Client: My target is the cell cycle response regulator CtrA from Filomicrobium: MQILLADDDTATLNFLKHALQGDGHDVSVAEDGNVALEQLTAPGATFALLIADVDMPGLDGITLCQRAATFAADMPILLMSAHHAELERVNGLSNARYEFLLKPFALEDMRAAVQRLLS

My starting minibinder is: RRRERRGLSRGERRRERRRERRRERKRRFLTPLQRKIIKIFLKHGPSDKLLKIYDEGFKAIERADGNYEELGKLLIKRILEAIKEQ

Predicted structure:
Amino acid sequence: MQILLADDDTATLNFLKHALQGDGHDVSVAEDGNVALEQLTAPGATFALLIADVDMPGLDGITLCQRAATFAADMPILLMSAHHAELERVNGLSNARYEFLLKPFALEDMRAAVQRLLS
Amino acid sequence: RRRERRGLSRGERRRERRRERRRERKRRFLTPLQRKIIKIFLKHGPSDKLLKIYDEGFKAIERADGNYEELGKLLIKRILEAIKEQ
Repeated sequence: MQILLADDDTATLNFLKHALQGDGHDVSVAEDGNVALEQLTAPGATFALLIADVDMPGLDGITLCQRAATFAADMPILLMSAHHAELERVNGLSNARYEFLLKPFALEDMRAAVQRLLS
Repeated sequence: RRRERRGLSRGERRRERRRERRRERKRRFLTPLQRKIIKIFLKHGPSDKLLKIYDEGFKAIERADGNYEELGKLLIKRILEAIKEQ
């Protein structure tokens, strides 16, 4: 499956990319929300899943989700944040399929969320 | 107006606040531990074996009721030992 993974923390980005590639996914990466949005709107782009950190500079992950919902409403989204308070903002995404993972999380929990969202 | 608000949920509120504080303490410990492990993996290259050791240790700490520093040190030690075997 083609997955877009967005996180401004390069170490986390590479770590999660390796885990997802080990599961057989094709992973594209973005180091900020604006780069992620550019990839999502590129001609011919077909991502099955967006995984995005909420706490990105520039365009944050919740805003990225809101934008994606306007042109890729059927694409599920996995949001990640170190801050439980962001869950309230995520609950406002009424017309999107999404899950939320609070950092730090075990890789098994991310994999299970990915399986649920892709199924 | 000195009305004490004692009800059926007072004990429930105390237990929930204690659970929240325990979860917060655990997260404050796990966050830097995870970052340290991720940096080790980037330096030495992750492998299926290393990722499994990490995930098992992380889940063990998540289930623990304390002793986080000792468990975290053990997890780091197991990872470094596994790297030496490669």

Consultant: The structures and the effect of each mutation are inferred from computed predictions, not measured.

Client: True or false: the Y54L variant binds less tightly than the starting design.

Consultant: True, it is predicted to bind far less tightly. Binder Y54, in helix 2, rests against target F15 and L107, and with leucine no reliable binding pose emerges. The smaller side chain probably cannot cover that hydrophobic patch.

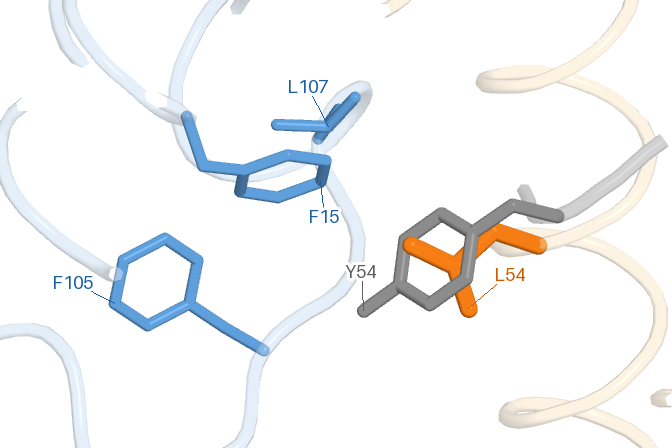
Y54L is overlaid on the earlier pose near target F15, F105 and L107, with the old side chain gray, the new one orange and target residues blue. In every panel, a dashed line is a polar contact in that particular model; only those that persist from model to model count as bonds in the text.

Client: State whether R27H is favourable or unfavourable for binding.

Consultant: Unfavourable, by prediction. Binder R27, in helix 1, lies against target L102. Histidine may lack the reach in this background, though its placement is uncertain.

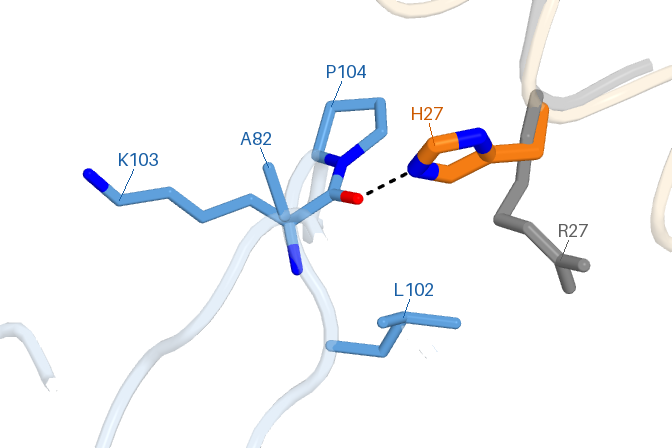
R27H is shown with target A82, L102, K103 and P104.

Client: Before I put S47N on the order sheet, does it hurt binding?

Consultant: No, it is modelled as essentially neutral. Neither serine nor asparagine at this loop position keeps a contact with the target.

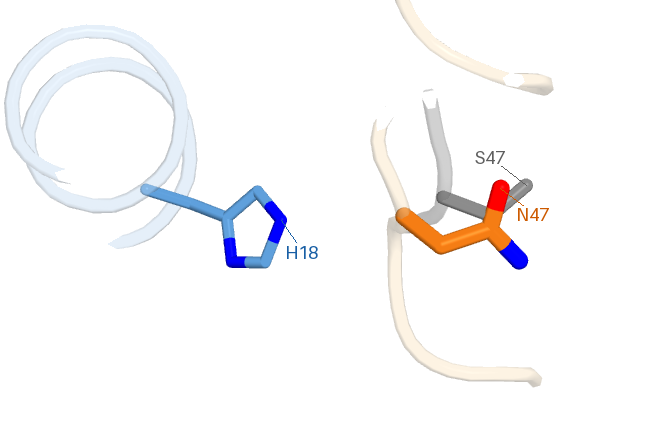
S47N appears near target H18.

Client: How would Y54E change engagement with the target?

Consultant: It greatly weakens predicted engagement, leaving no dependable pose. Glutamate puts a charge where the ring meets target F15 and L107. Since leucine also fails, ring size or shape probably matters beyond hydrophobicity.

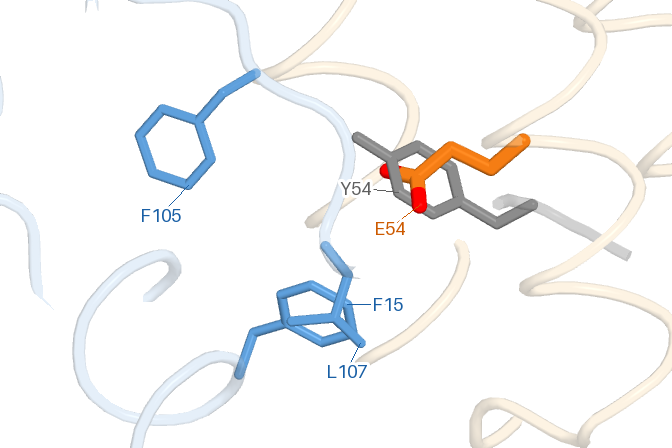
Y54E is drawn with target F15, F105 and L107.

Client: Does R27F improve recognition of the target?

Consultant: No, computed recognition worsens and the pose becomes uncertain. A hydrophobic ring apparently cannot replace the flexible, polar arginine beside target L102.

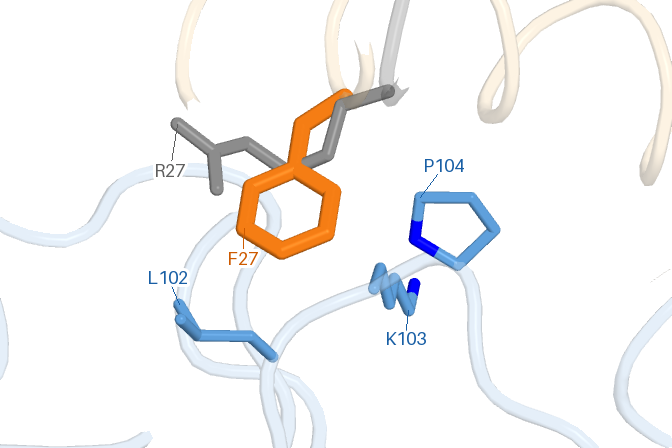
R27F is shown beside target L102, K103 and P104.

Client: True or false: L42V+D55L binds less tightly than the starting design.

Consultant: True, predicted binding falls sharply, with no clear pose. Binder L42 touches target A11 and N14, while binder D55 hydrogen-bonds to the backbone of target L107 and E108. Valine shortens the first side chain and leucine cannot make those bonds, so either could be responsible.

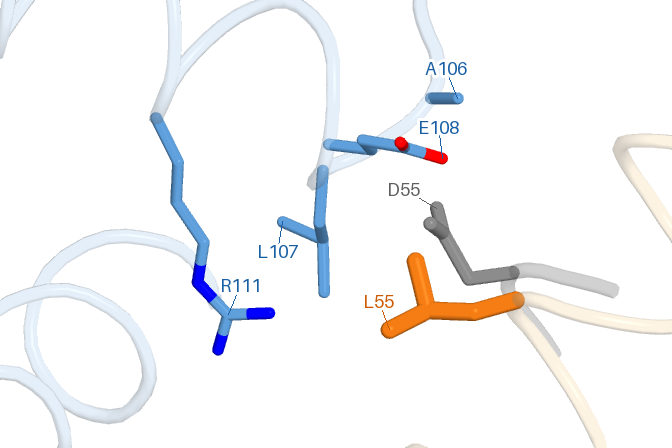
D55L is overlaid on the earlier pose near target A106, L107 and E108.

Client: Is R35K+D55V favourable or unfavourable?

Consultant: Strongly unfavourable in the model, which cannot place the binder reliably. Binder R35 forms a salt bridge with target D9, and lysine keeps the charge. Valine removes D55's hydrogen-bonding group, making it the likelier cause, though neither mutation is isolated.

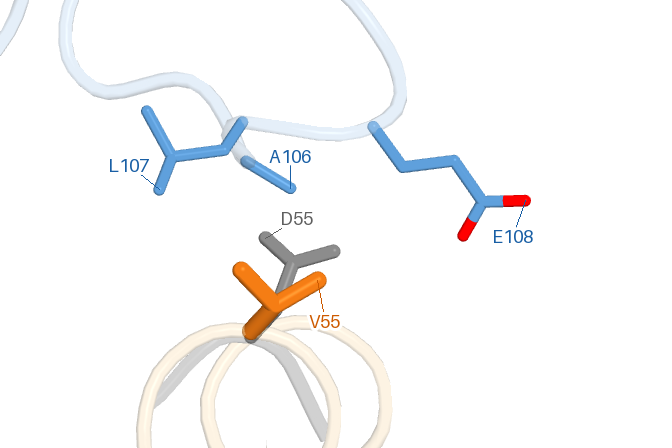
D55V is laid onto the earlier pose beside target A106, L107 and E108.

Client: Before I order L30I, does it hurt binding?

Consultant: Yes, binding is expected to suffer badly. Binder L30 only grazes target P104, so contacts don't explain the loss of a clear pose. Isoleucine's branching near the backbone may fit helix 1 poorly.

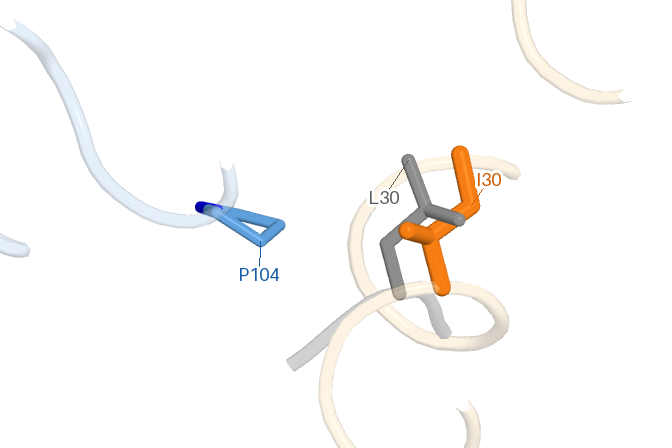
L30I appears beside target P104.

Client: How would Y54V+F58M change engagement?

Consultant: Modelled engagement weakens greatly, and no pose is convincing. Binder Y54 covers target F15 and L107, and binder F58 covers target P104, F105 and A106. Removing both rings probably hollows out the hydrophobic interface, although F58M's share is unknown.

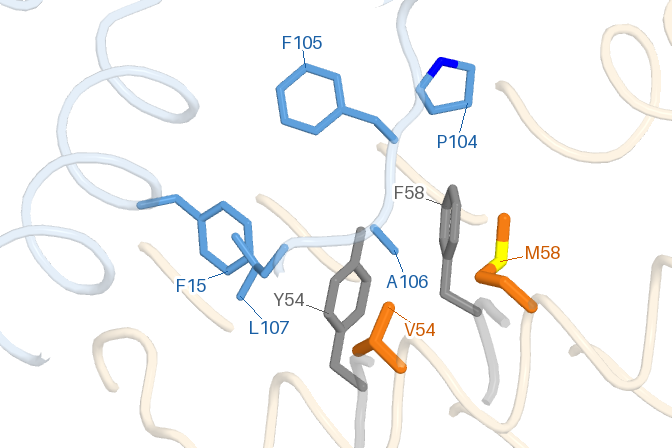
Y54V+F58M is overlaid on the earlier pose with target F15, P104, F105, A106 and L107.

Client: Does I38W confer improved recognition?

Consultant: No, predicted recognition worsens. Binder I38 sits against target A11 and F15. Tryptophan may be too bulky there, but the pose is too uncertain to tell.

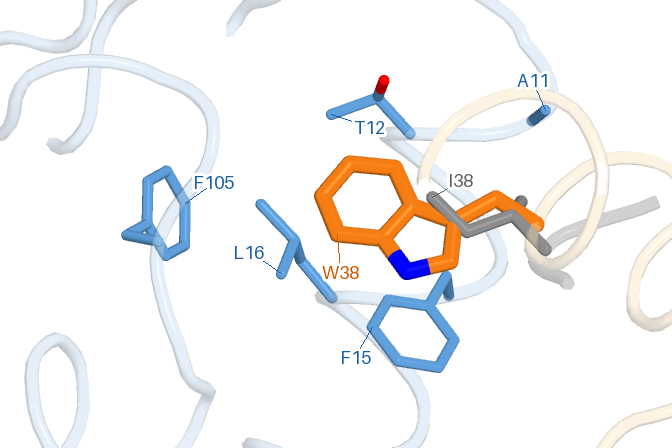
I38W is shown with target A11, T12 and F15.

Client: True or false: R35H+L51V binds less tightly than the starting design.

Consultant: True, according to the prediction, which gives no firm pose. Mostly uncharged histidine could forfeit the salt bridge to target D9, while valine could shrink binder L51's contact with target F15 and L107. Their effects can't be separated.

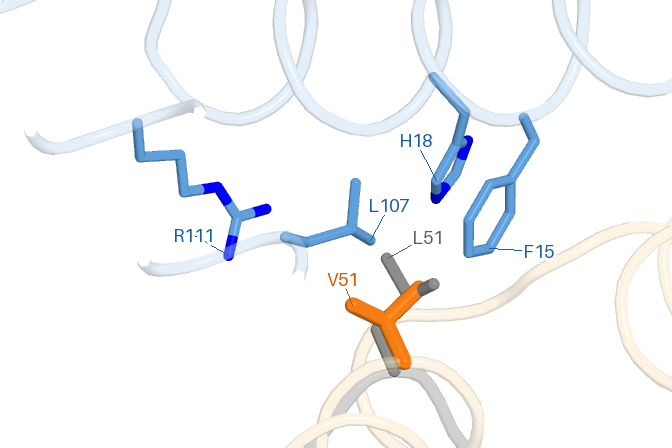
L51V is drawn near target F15, H18 and L107.

Client: State whether L51Y is favourable or unfavourable.

Consultant: Strongly favourable, as predicted. Tyrosine keeps leucine's contacts with target F15 and L107, reaches target H18 and A19, and hydrogen-bonds to the F15 backbone. Binder Y54 also gains a hydrogen bond to the target F105 backbone. A larger ring with a polar tip seems to suit this patch. This variant replaces the starting design as the template.

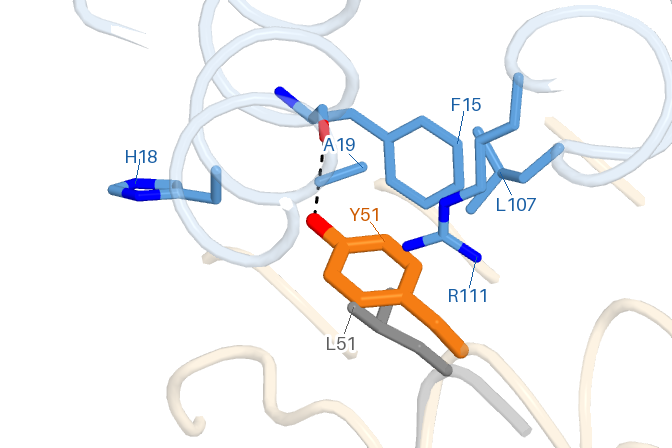
L51Y is shown among target F15, H18, A19 and L107.

Client: Before I add T31V to that template, does it hurt binding?

Consultant: Yes, computed binding suffers greatly. Binder T31 only brushes target P104. In the variant, V31 and binder L30 both settle against that proline, while binder R27 loses touch with it. The added packing doesn't explain the drop; the rearrangement or the missing hydroxyl might.

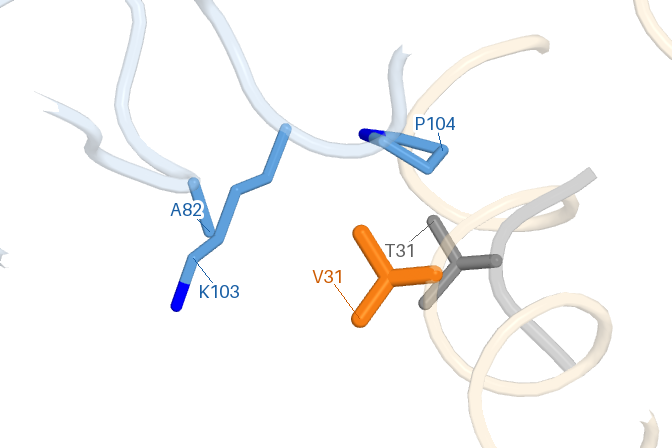
T31V appears with target A82, K103 and P104.

Client: How would L30I+D48Y change engagement?

Consultant: It is predicted to weaken engagement severely, leaving the pose unresolved. Binder L30 and D48 make only glancing contact with target P104 and G22, respectively. L30I alone harms the starting design, so it may suffice here; D48Y's effect is unknown.

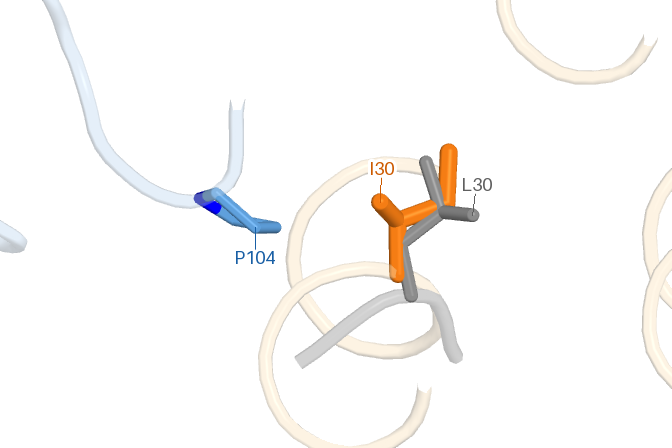
L30I is laid onto the earlier pose beside target P104.

Client: Does R3H improve recognition?

Consultant: No, modelled recognition is about the same. Neither side chain maintains a target contact from this loop near the binder's N-terminus, and the template keeps R3.

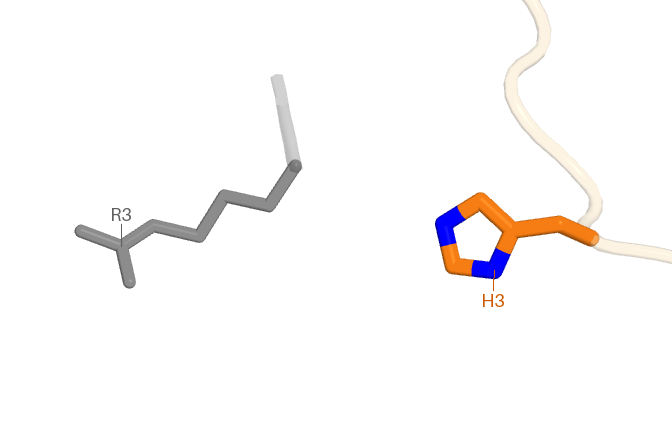
R3H is shown with the old binder laid onto the new pose and no target residue close enough to draw.

Client: True or false: R27H+Q34W binds less tightly than the template.

Consultant: False; it is predicted to bind more tightly. Binder H27 keeps arginine's contact with target L102, gives up P104, and hydrogen-bonds to the backbone of target A82 and K103. Binder W34 extends glutamine's contact with target P104 to T12 and K103.

Elsewhere, binder L30 meets target P104, binder I38 meets target T12, and binder Y51 hydrogen-bonds to the target A19 backbone, while the salt bridge to target D9 disappears. R27H alone is unfavourable in the starting design, so context may matter, and neither mutation earns sole credit. Both join L51Y in the template.

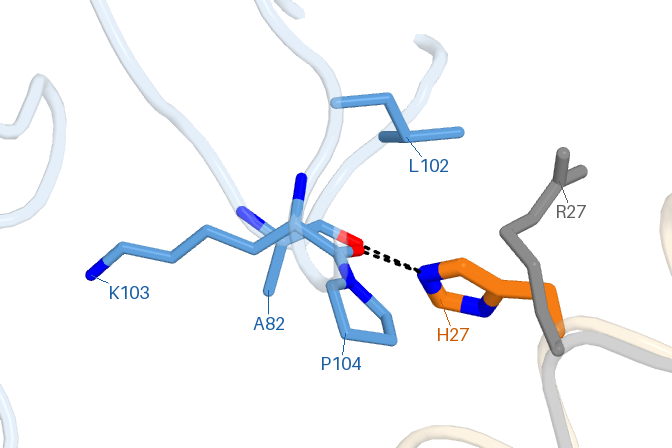
R27H is drawn among target A82, L102, K103 and P104.

Client: Is P46Q favourable or unfavourable?

Consultant: Neither; it looks neutral in the prediction. Glutamine retains proline's contact with target H18 and adds packing and a backbone hydrogen bond at target F15. However, binder H27 leaves target L102, and binder W34 and I38 leave target T12. Gains and losses may cancel, and the template keeps P46.

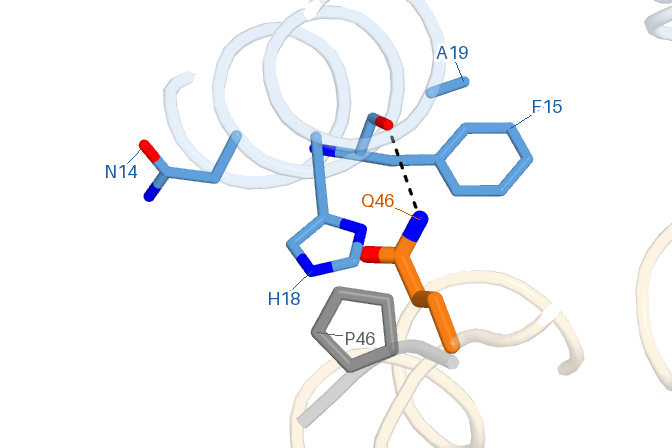
P46Q appears near target N14, F15, H18 and A19.

Client: Before I put I38N on the order sheet, does it hurt binding?

Consultant: No, it is actually predicted to help. Asparagine preserves isoleucine's packing against target A11 and F15 and turns the contact with target T12 into a hydrogen bond. A compact amide probably suits that polar neighbour, and the mutation is carried forward.

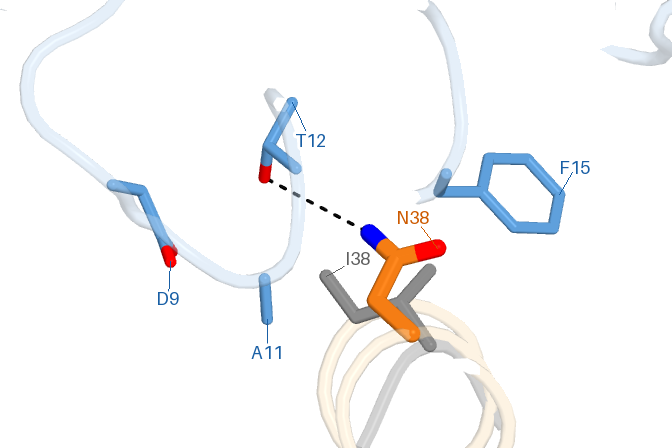
I38N is shown with target D9, A11, T12 and F15.

Client: Which design is best overall?

Consultant: R27H+Q34W+I38N+L51Y, which has a confidently modelled interface and is predicted to bind far better than the start: RRRERRGLSRGERRRERRRERRRERKHRFLTPLWRKINKIFLKHGPSDKLYKIYDEGFKAIERADGNYEELGKLLIKRILEAIKEQ

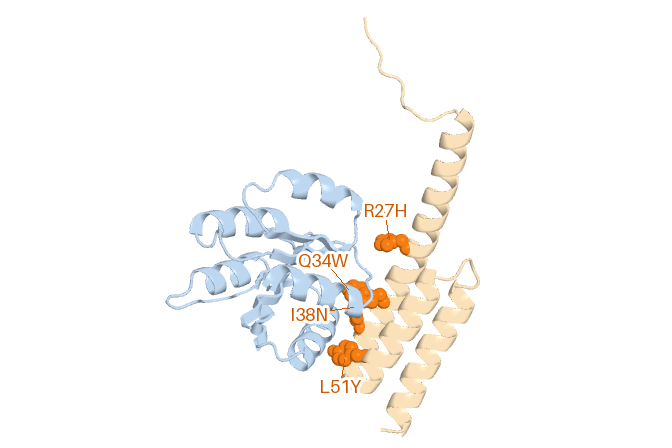
The whole final complex shows the target in pale blue and the binder in pale orange, with the side chains from R27H+Q34W+I38N+L51Y as orange spheres.

Client: What does this target want from a binder?

Consultant: The predictions favour aromatic cover over target F15 and the stretch from P104 to L107. Binder Y51 and Y54 combine rings with hydrogen bonds to the target backbone, and F58 packs alongside. On helix 1, they favour a compact hydrogen-bonding residue at 38, facing target T12, and H27 paired with W34 along target L102 to P104. Binder D55 looks worth keeping for its backbone hydrogen bonds, though that evidence comes only from double mutations.

They argue against smaller, non-aromatic residues at binder position 54, tryptophan at 38, and histidine or phenylalanine at 27 with no other change. Even the mild-looking L30I and T31V beside target P104 are best avoided, whereas the loop mutations at 3, 46 and 47 make little predicted difference.